Interviewer: Our subject is the surface that a 64-residue minibinder covers on a Bacillus DNA-binding protein of the MmcQ/YjbR family.

The target is: MNLVGKYSWLVDSIHSYKGAVCEWKAEWEADRFLIANKMFGMLGHNKEGEEIITLKCRPDQNEEYQNMYSHITPGYYMNKTHWISIQLEHSDAPKEFILSCLKDSYDLVYKALPKKVKIEIEKYPVNDE

The starting binder is: GLTPDELRERRFARMDKAWPTFQAELKRTGLLEILSVDQKDELFMEYFAAVIRPAQAADAAESQ

Structure prediction before any mutation:
């Protein structure tokens, strides 16, 4: 099943983020959300075959989110302090919360970009990639 | 041919095997103590992609 189509409510939201693109990564069998070639999200499956979105988060929020929702776990095969994975099918996390996590992930990765890269993104708004 | 579940199981098994090899290479080359957490994550993603390509090609041939 094409996860981008199934979870269009999530994927389509990144079109409002400057410089954000969605790109299939065959080796990982996942769709990656990228800003300036840095990943801020990965839409795929965990080992058990559950559909997940993996997002960067602040370490101080990571444990809190996992305590709030049973479908939020440490990032799968990513640094467990800096990444969370959110199960999407039958999730106990509301869509609005998941969308806020996605925006926060983009902002974290964007903020860490070199100043010259940020200037370039702002000067030439996102194209149709 | 291989099913999507079988392909996923193989990918994760290969990832489980690749991770300690990656860590050993970082230690051997002296990079383990100098790379940040984010740098290690990014490097592993590309390391794993390079390692898995031949195995994925072999899986595709087996499915023929």
């Amino acid at each position: 099943m094409n996860l981008v189509g199934k979870y269009s409510w999530l994927v389509d939201s990144i079109h409002s983020y400057k410089g954000a693109v969605c790109e299939w990564k065959a080796e990982w069998e996942a769709d990656r959300f990228l800003i300036a070639n840095k990943m801020f999200g990965m839409l795929g499956h965990n080992k058990e075959g559950e559909e997940i979105i993996t997002l960067k988060c602040r370490p101080d929020q990571n444990e809190e989110y996992q305590n709030m929702y049973s479908h939020i776990t440490p990032g799968y095969y990513m640094n467990k302090t800096h990444w969370i994975s959110i199960q999407l099918e039958h999730s106990d996390a509301p869509k609005e919360f998941i969308l806020s996590c996605l925006k926060d992930s983009y902002d974290l990765v964007y903020k860490a970009l070199p100043k010259k890269v940020k200037i370039e993104i702002e000067k030439y708004p996102v194209n149709d990639e | 041919g291989l099913t999507p579940d079988e392909l996923r199981e193989r990918r994760f098994a290969r990832m489980d095997k690749a991770w300690p090899t990656f860590q050993a290479e970082l230690k051997r080359t002296g990079l383990l103590e100098i790379l940040s957490v984010d740098q290690k994550d990014e490097l592993f993603m590309e390391y794993f992609a390079a390692v898995i390509r031949p195995a994925q090609a072999a899986d595709a041939a087996e499915s023929q």

What does that surface offer?

Designer: Two binder helices lie across the target's Trp28, Tyr76, Tyr77 and Met78, an aromatic, oily patch accompanied by charges such as its Glu27, Glu29, Lys38 and Lys47. All structures and binding outcomes here are computed predictions, with nothing measured.

Interviewer: Each variant builds on the best design so far, the parent. What happens with binder arginine 11 to leucine and methionine 45 to tryptophan?

Designer: A large predicted loss. In the parent, binder Arg11 forms a salt bridge with target Glu29, and Met45 nestles among the target's Trp28, Met39 and Met78. The variant cannot be placed reliably. Tryptophan may be too bulky there, though either swap could be responsible.

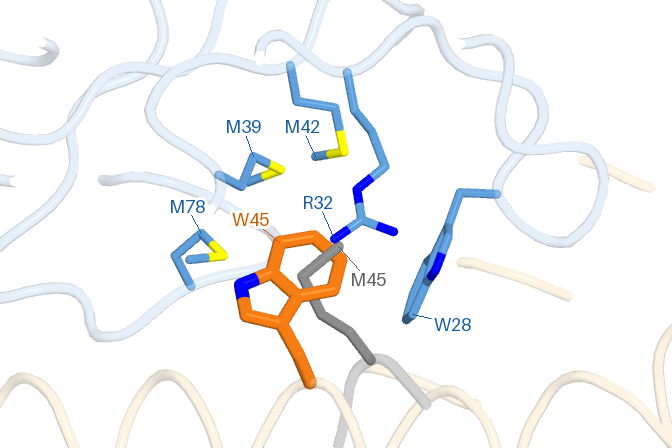
Methionine 45 to tryptophan, with the old side chain gray, the new one orange, and target residues including Trp28, Met39 and Met78 blue. The close-ups each come from a single predicted structure, whose polar contacts are dashed; the text follows the consensus of the predictions, so the two can differ.

Interviewer: And alanine 49 to serine with isoleucine 52 to glutamine?

Designer: The calculation favors this pair, and it becomes the parent. Both positions, on the second helix, still touch target Glu27. Ser49 adds a hydrogen bond to target Trp28, and Gln52 bonds to the Glu27 backbone, which binder Gln56 stops doing. Polar side chains seem to suit these spots.

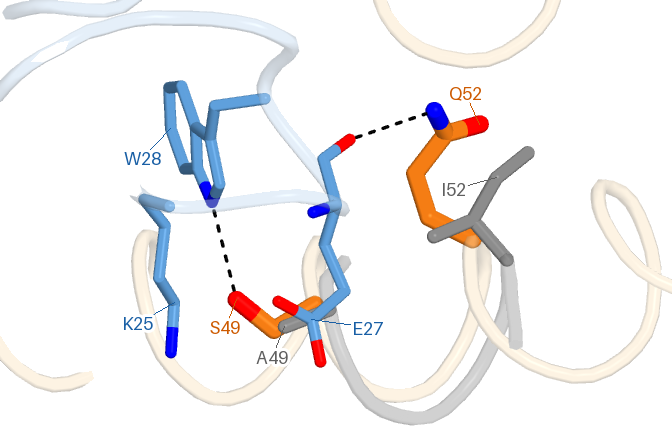
Alanine 49 to serine and isoleucine 52 to glutamine, near target Lys25, Glu27 and Trp28.

Interviewer: What about phenylalanine 12 to leucine and glutamate 42 to alanine?

Designer: That variant is far less likely to bind, by the model, and has no dependable docking position. It gives up a ring resting on target Asn46, Lys47, Tyr76 and Tyr77, plus a salt bridge to target Lys38. Leucine may cover that broad patch poorly.

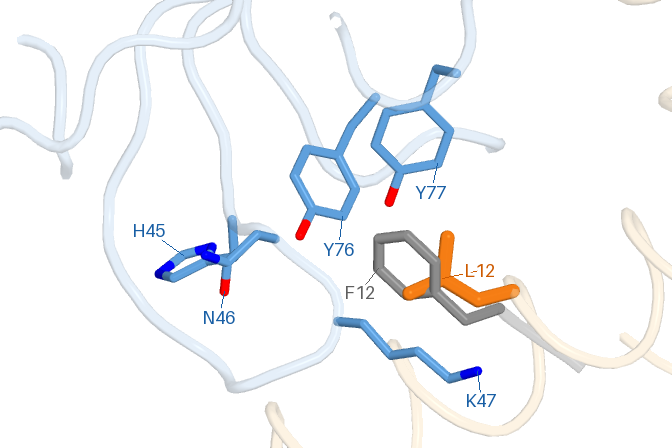
Phenylalanine 12 to leucine, overlaid on the parent's pose beside target Asn46, Lys47, Tyr76 and Tyr77.

Interviewer: Glutamate 42 to methionine with phenylalanine 48 to tyrosine?

Designer: Strongly disfavored by the calculation. Met42 touches target Lys38 without pairing charges, and Tyr48 keeps the ring contact with target Trp28. The bond to the target's Glu27 backbone passes from binder Gln52 back to Gln56. The missing charge or a poorly accommodated hydroxyl could cost something, but the contacts hardly explain so much.

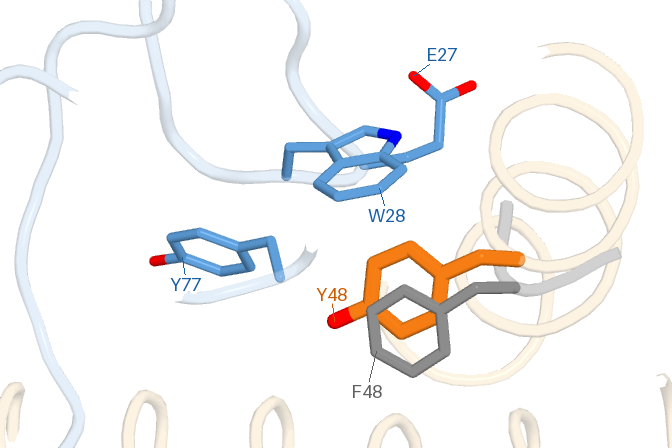
Phenylalanine 48 to tyrosine, with target Glu27, Trp28 and Tyr77.

Interviewer: How do glutamate 42 to glutamine and glutamine 56 to methionine fare?

Designer: Predicted binding is about unchanged, so the parent stays. Gln42 loses the salt bridge and only grazes target Asn37 and Lys38. Met56 lies against target Ala26 and Glu27, without the former bond to the Ala26 backbone. Neither polar link looks essential here, unless the swaps offset each other.

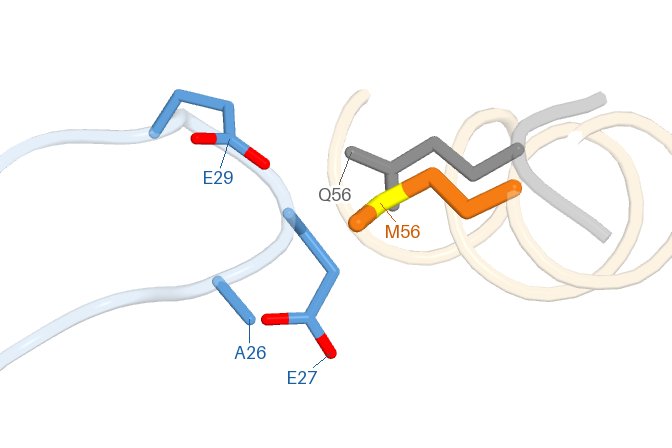
Glutamine 56 to methionine, beside target Ala26, Glu27 and Glu29.

Interviewer: Arginine 11 to phenylalanine with aspartate 41 to glutamate?

Designer: A predicted gain, and both swaps carry forward. Phe11, on the first helix, keeps arginine's contacts with target Trp28 and Glu29 but drops its hydrogen bond to target Tyr77. Glu41 retains the contact with target Met78 and the bond to Trp83, and now also leans on that tryptophan and bonds to the target's Asn79 backbone. Elsewhere, binder Met45 gains a backbone bond to Trp28, and binder Gln56 bonds to Glu29. Aromatic packing, longer reach or both may help.

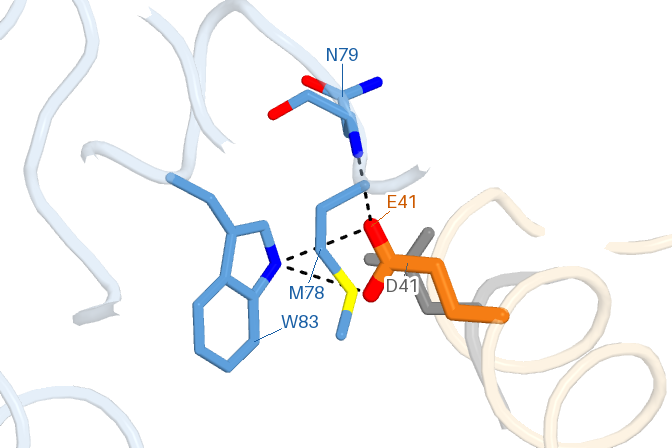
Aspartate 41 to glutamate, with target Met78, Asn79 and Trp83.

Interviewer: What comes of phenylalanine 12 to leucine and phenylalanine 44 to leucine?

Designer: A large predicted loss, leaving the binder's placement uncertain. The parent's Phe12 covers target Asn46, Lys47 and Tyr76, while its Phe44 meets target Trp28. Leucine is still oily, so ring size and shape probably matter at one or both sites.

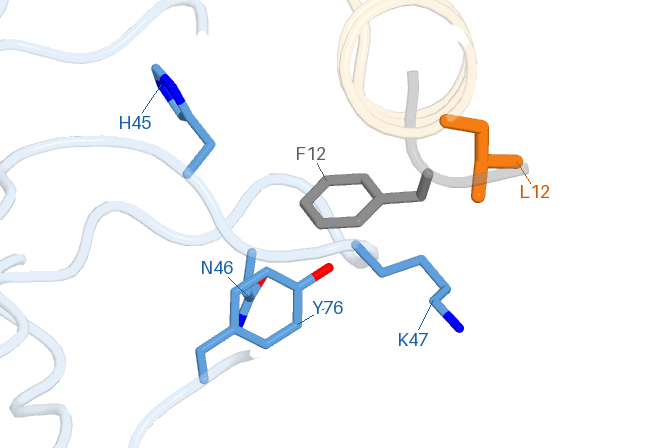
Phenylalanine 12 to leucine, near target Asn46, Lys47 and Tyr76.

Interviewer: And arginine 8 to methionine with valine 37 to serine?

Designer: The model makes binding much less likely and offers no trustworthy arrangement. Binder Arg8 bonds to the target's Lys47 backbone, and binder Val37 touches target Asn79. Methionine's side chain cannot donate that bond, and serine offers less packing surface, so either might contribute.

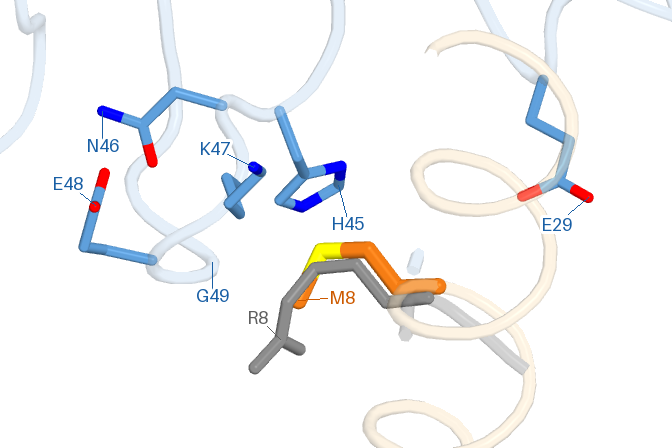
Arginine 8 to methionine, overlaid on the parent's pose near target Lys47 and Gly49.

Interviewer: Phenylalanine 12 to glutamine with glutamate 41 to leucine?

Designer: The calculation heavily disfavors it, and no clear complex emerges. A polar amide replaces the ring against target Tyr76, while an oily side chain replaces the hydrogen-bonding partner of target Asn79 and Trp83. Either could mismatch its surroundings.

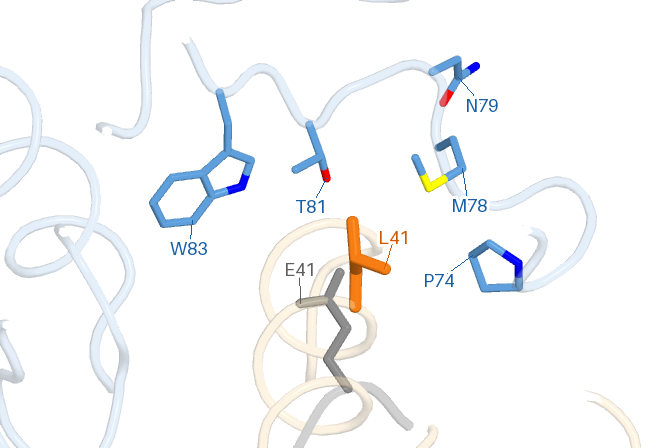
Glutamate 41 to leucine, with target Met78, Asn79 and Trp83.

Interviewer: How about aspartate 16 to phenylalanine and glutamate 42 to lysine?

Designer: The predicted loss is large, with no settled binding geometry. The parent's Asp16 and Glu42 pair with target Lys47 and Lys38, respectively. Both acids disappear, and the new lysine may repel Lys38.

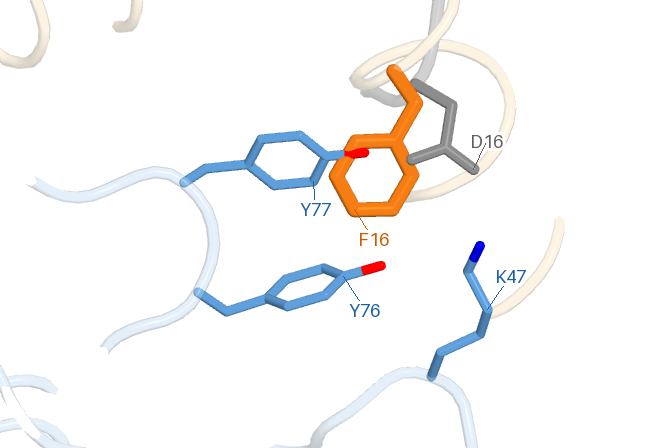
Aspartate 16 to phenylalanine, overlaid on the parent's pose beside target Lys47, Tyr76 and Tyr77.

Interviewer: Methionine 15 to leucine with glutamate 41 to asparagine?

Designer: Roughly a tie in the calculation, so neither is kept. Leu15 touches target Trp28 and Tyr77 as methionine does. Asn41 still meets target Met78 but loses the bonds to Asn79 and Trp83, while binder Phe12 regains contact with Tyr77. Those bonds appear dispensable in this combination.

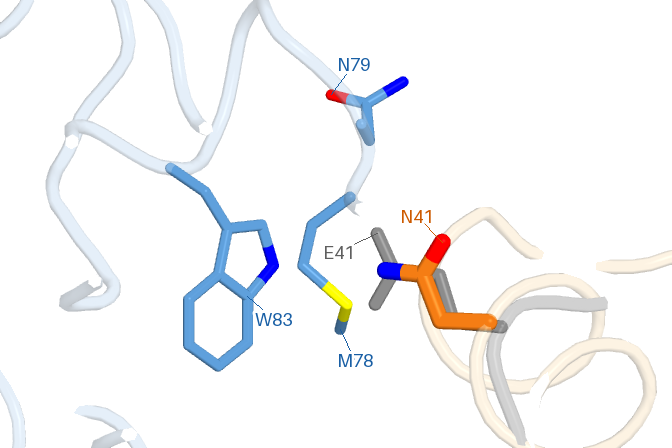
Glutamate 41 to asparagine, near target Met78, Asn79 and Trp83.

Interviewer: What of arginine 8 to lysine and aspartate 16 to leucine?

Designer: Much less likely to bind, according to the model, which cannot position it with confidence. Both original residues hold target Lys47, Arg8 by its backbone and Asp16 by its charge. Leucine cannot form the salt bridge, and lysine may not reproduce arginine's bonding geometry.

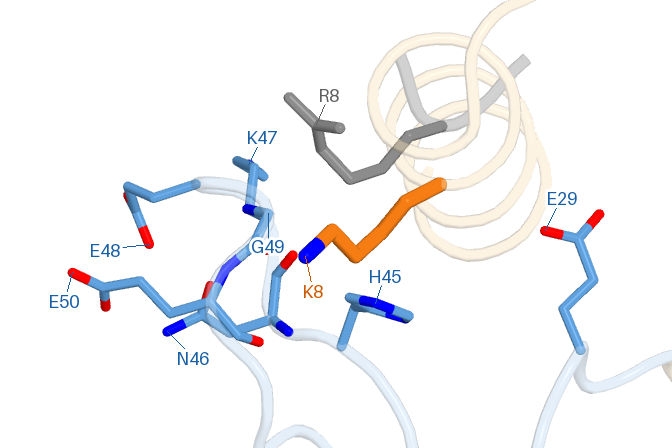
Arginine 8 to lysine, overlaid on the parent's pose near target Lys47 and Gly49.

Interviewer: And glutamate 42 to aspartate with valine 51 to isoleucine?

Designer: This variant is favored by the calculation and becomes the parent. The shorter Asp42 keeps the salt bridge to target Lys38 without pressing against it, and binder Glu46 gains a bridge to target Lys25. Neither residue at binder position 51 consistently touches the target, so any contribution there is probably indirect. The contacts do not settle which swap helps.

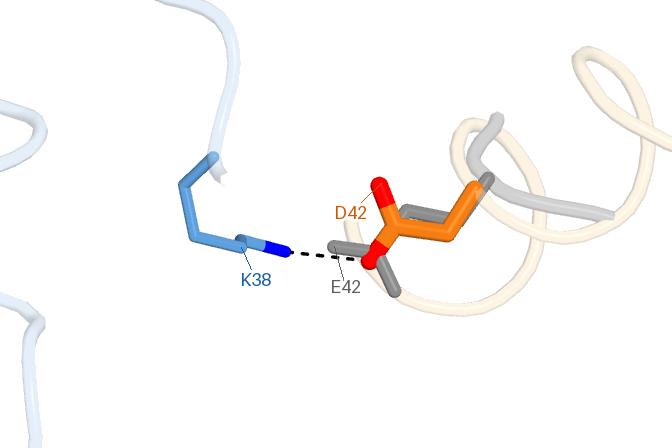
Glutamate 42 to aspartate, beside target Lys38.

Interviewer: Phenylalanine 11 to arginine with glutamate 41 to aspartate?

Designer: Restoring those starting residues brings a predicted loss. Arg11 still touches target Trp28 and Glu29. Asp41 bonds to target Trp83 and the Asn79 backbone but lacks glutamate's packing against Met78 and Trp83. The binder also loses its Met45 backbone bond, Glu46 salt bridge and Gln56 bond to Glu29. This supports Phe11 and Glu41 as a pair without separating them.

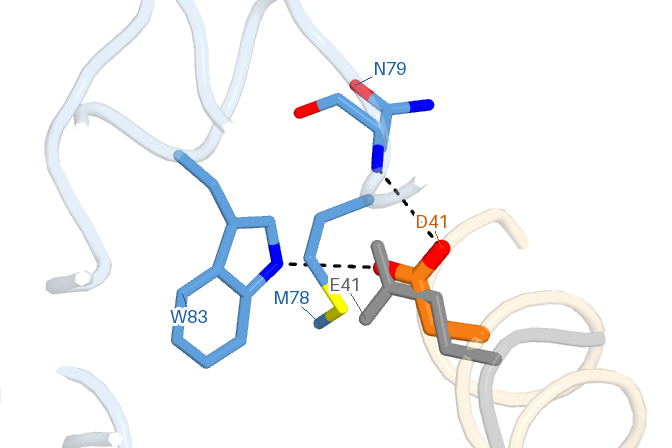
Glutamate 41 to aspartate, with target Met78, Asn79 and Trp83.

Interviewer: What happens with glutamine 52 to isoleucine and glutamine 56 to asparagine?

Designer: They are strongly disfavored by the calculation. Ile52 touches target Glu27 but loses the bond to its backbone. Asn56 picks up that bond in place of glutamine's links to target Ala26 and Glu29. Target Trp28 also loses its contact with binder Phe44 and its bond to the binder's Met45 backbone, suggesting that the glutamines together help seat the helix.

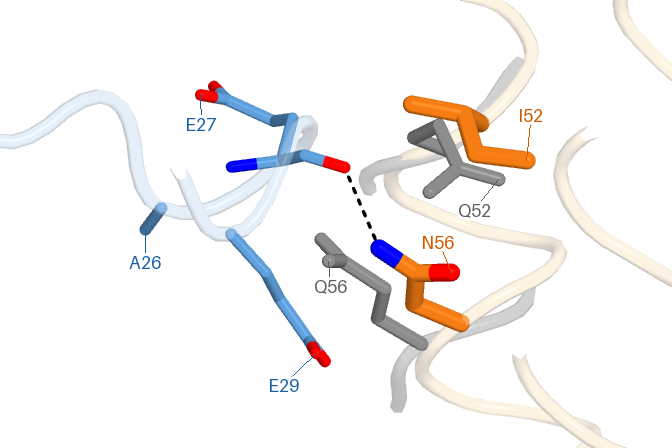
Glutamine 52 to isoleucine and glutamine 56 to asparagine, near target Ala26, Glu27 and Glu29.

Interviewer: Aspartate 42 to lysine with phenylalanine 44 to leucine?

Designer: A steep predicted loss, without a credible bound structure. A positive charge replaces the partner of target Lys38, and a ring against target Trp28 is removed. Repulsion and poorer packing are both plausible causes.

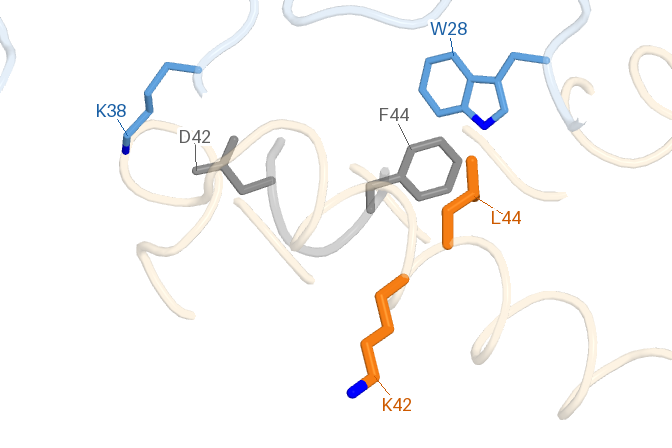
Aspartate 42 to lysine and phenylalanine 44 to leucine, with target Trp28 and Lys38.

Interviewer: And phenylalanine 11 to histidine with phenylalanine 48 to leucine?

Designer: By the model, binding becomes far less likely, and the new contacts are too uncertain to describe. Both parent rings lie against target Trp28. Histidine is smaller and more polar, and leucine lacks a flat face, so they may enclose the tryptophan less well.

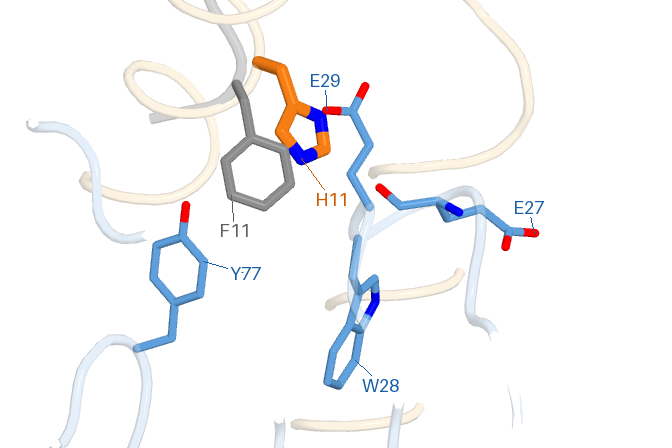
Phenylalanine 11 to histidine, beside target Trp28, Glu29 and Tyr77.

Interviewer: Which design comes out best overall?

Designer: The one combining arginine 11 to phenylalanine, aspartate 41 to glutamate, glutamate 42 to aspartate, alanine 49 to serine, valine 51 to isoleucine and isoleucine 52 to glutamine. It shows a large predicted gain over the start, with a confidently modelled interface.

Its sequence is: GLTPDELRERFFARMDKAWPTFQAELKRTGLLEILSVDQKEDLFMEYFSAIQRPAQAADAAESQ

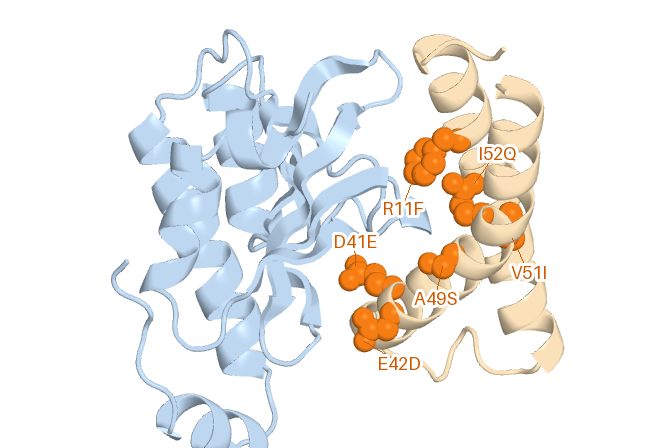
The whole final complex, with the target pale blue, the binder pale orange and side chains that differ from the start as orange spheres.

Interviewer: So what does this target want from a binder?

Designer: The predictions favor surrounding target Trp28 and the tyrosine patch with phenylalanines at binder positions 11, 12, 44 and 48, supported by Met45 and by methionine or leucine at 15. Along the target's Ala26 to Glu29 stretch, they favor hydrogen-bonding side chains, as in binder Ser49, Gln52 and Gln56, although methionine at 56 is tolerated in one pairing.

Acids face the target's lysines in the preferred design: binder Asp16 meets Lys47, Asp38 meets Lys56, Asp42 meets Lys38 and Glu46 meets Lys25. Binder Glu41 reaches target Met78 and Trp83, though neutral amides at 41 or 42 can be tolerated.

Because the swaps come in pairs, each single-position preference is an inference. The calculation disfavors variants that trade interface rings for leucine or polar residues, put tryptophan at 45 or lysine at 42, replace both glutamines with isoleucine and asparagine, or disturb the hold of binder Arg8 and Asp16 on target Lys47.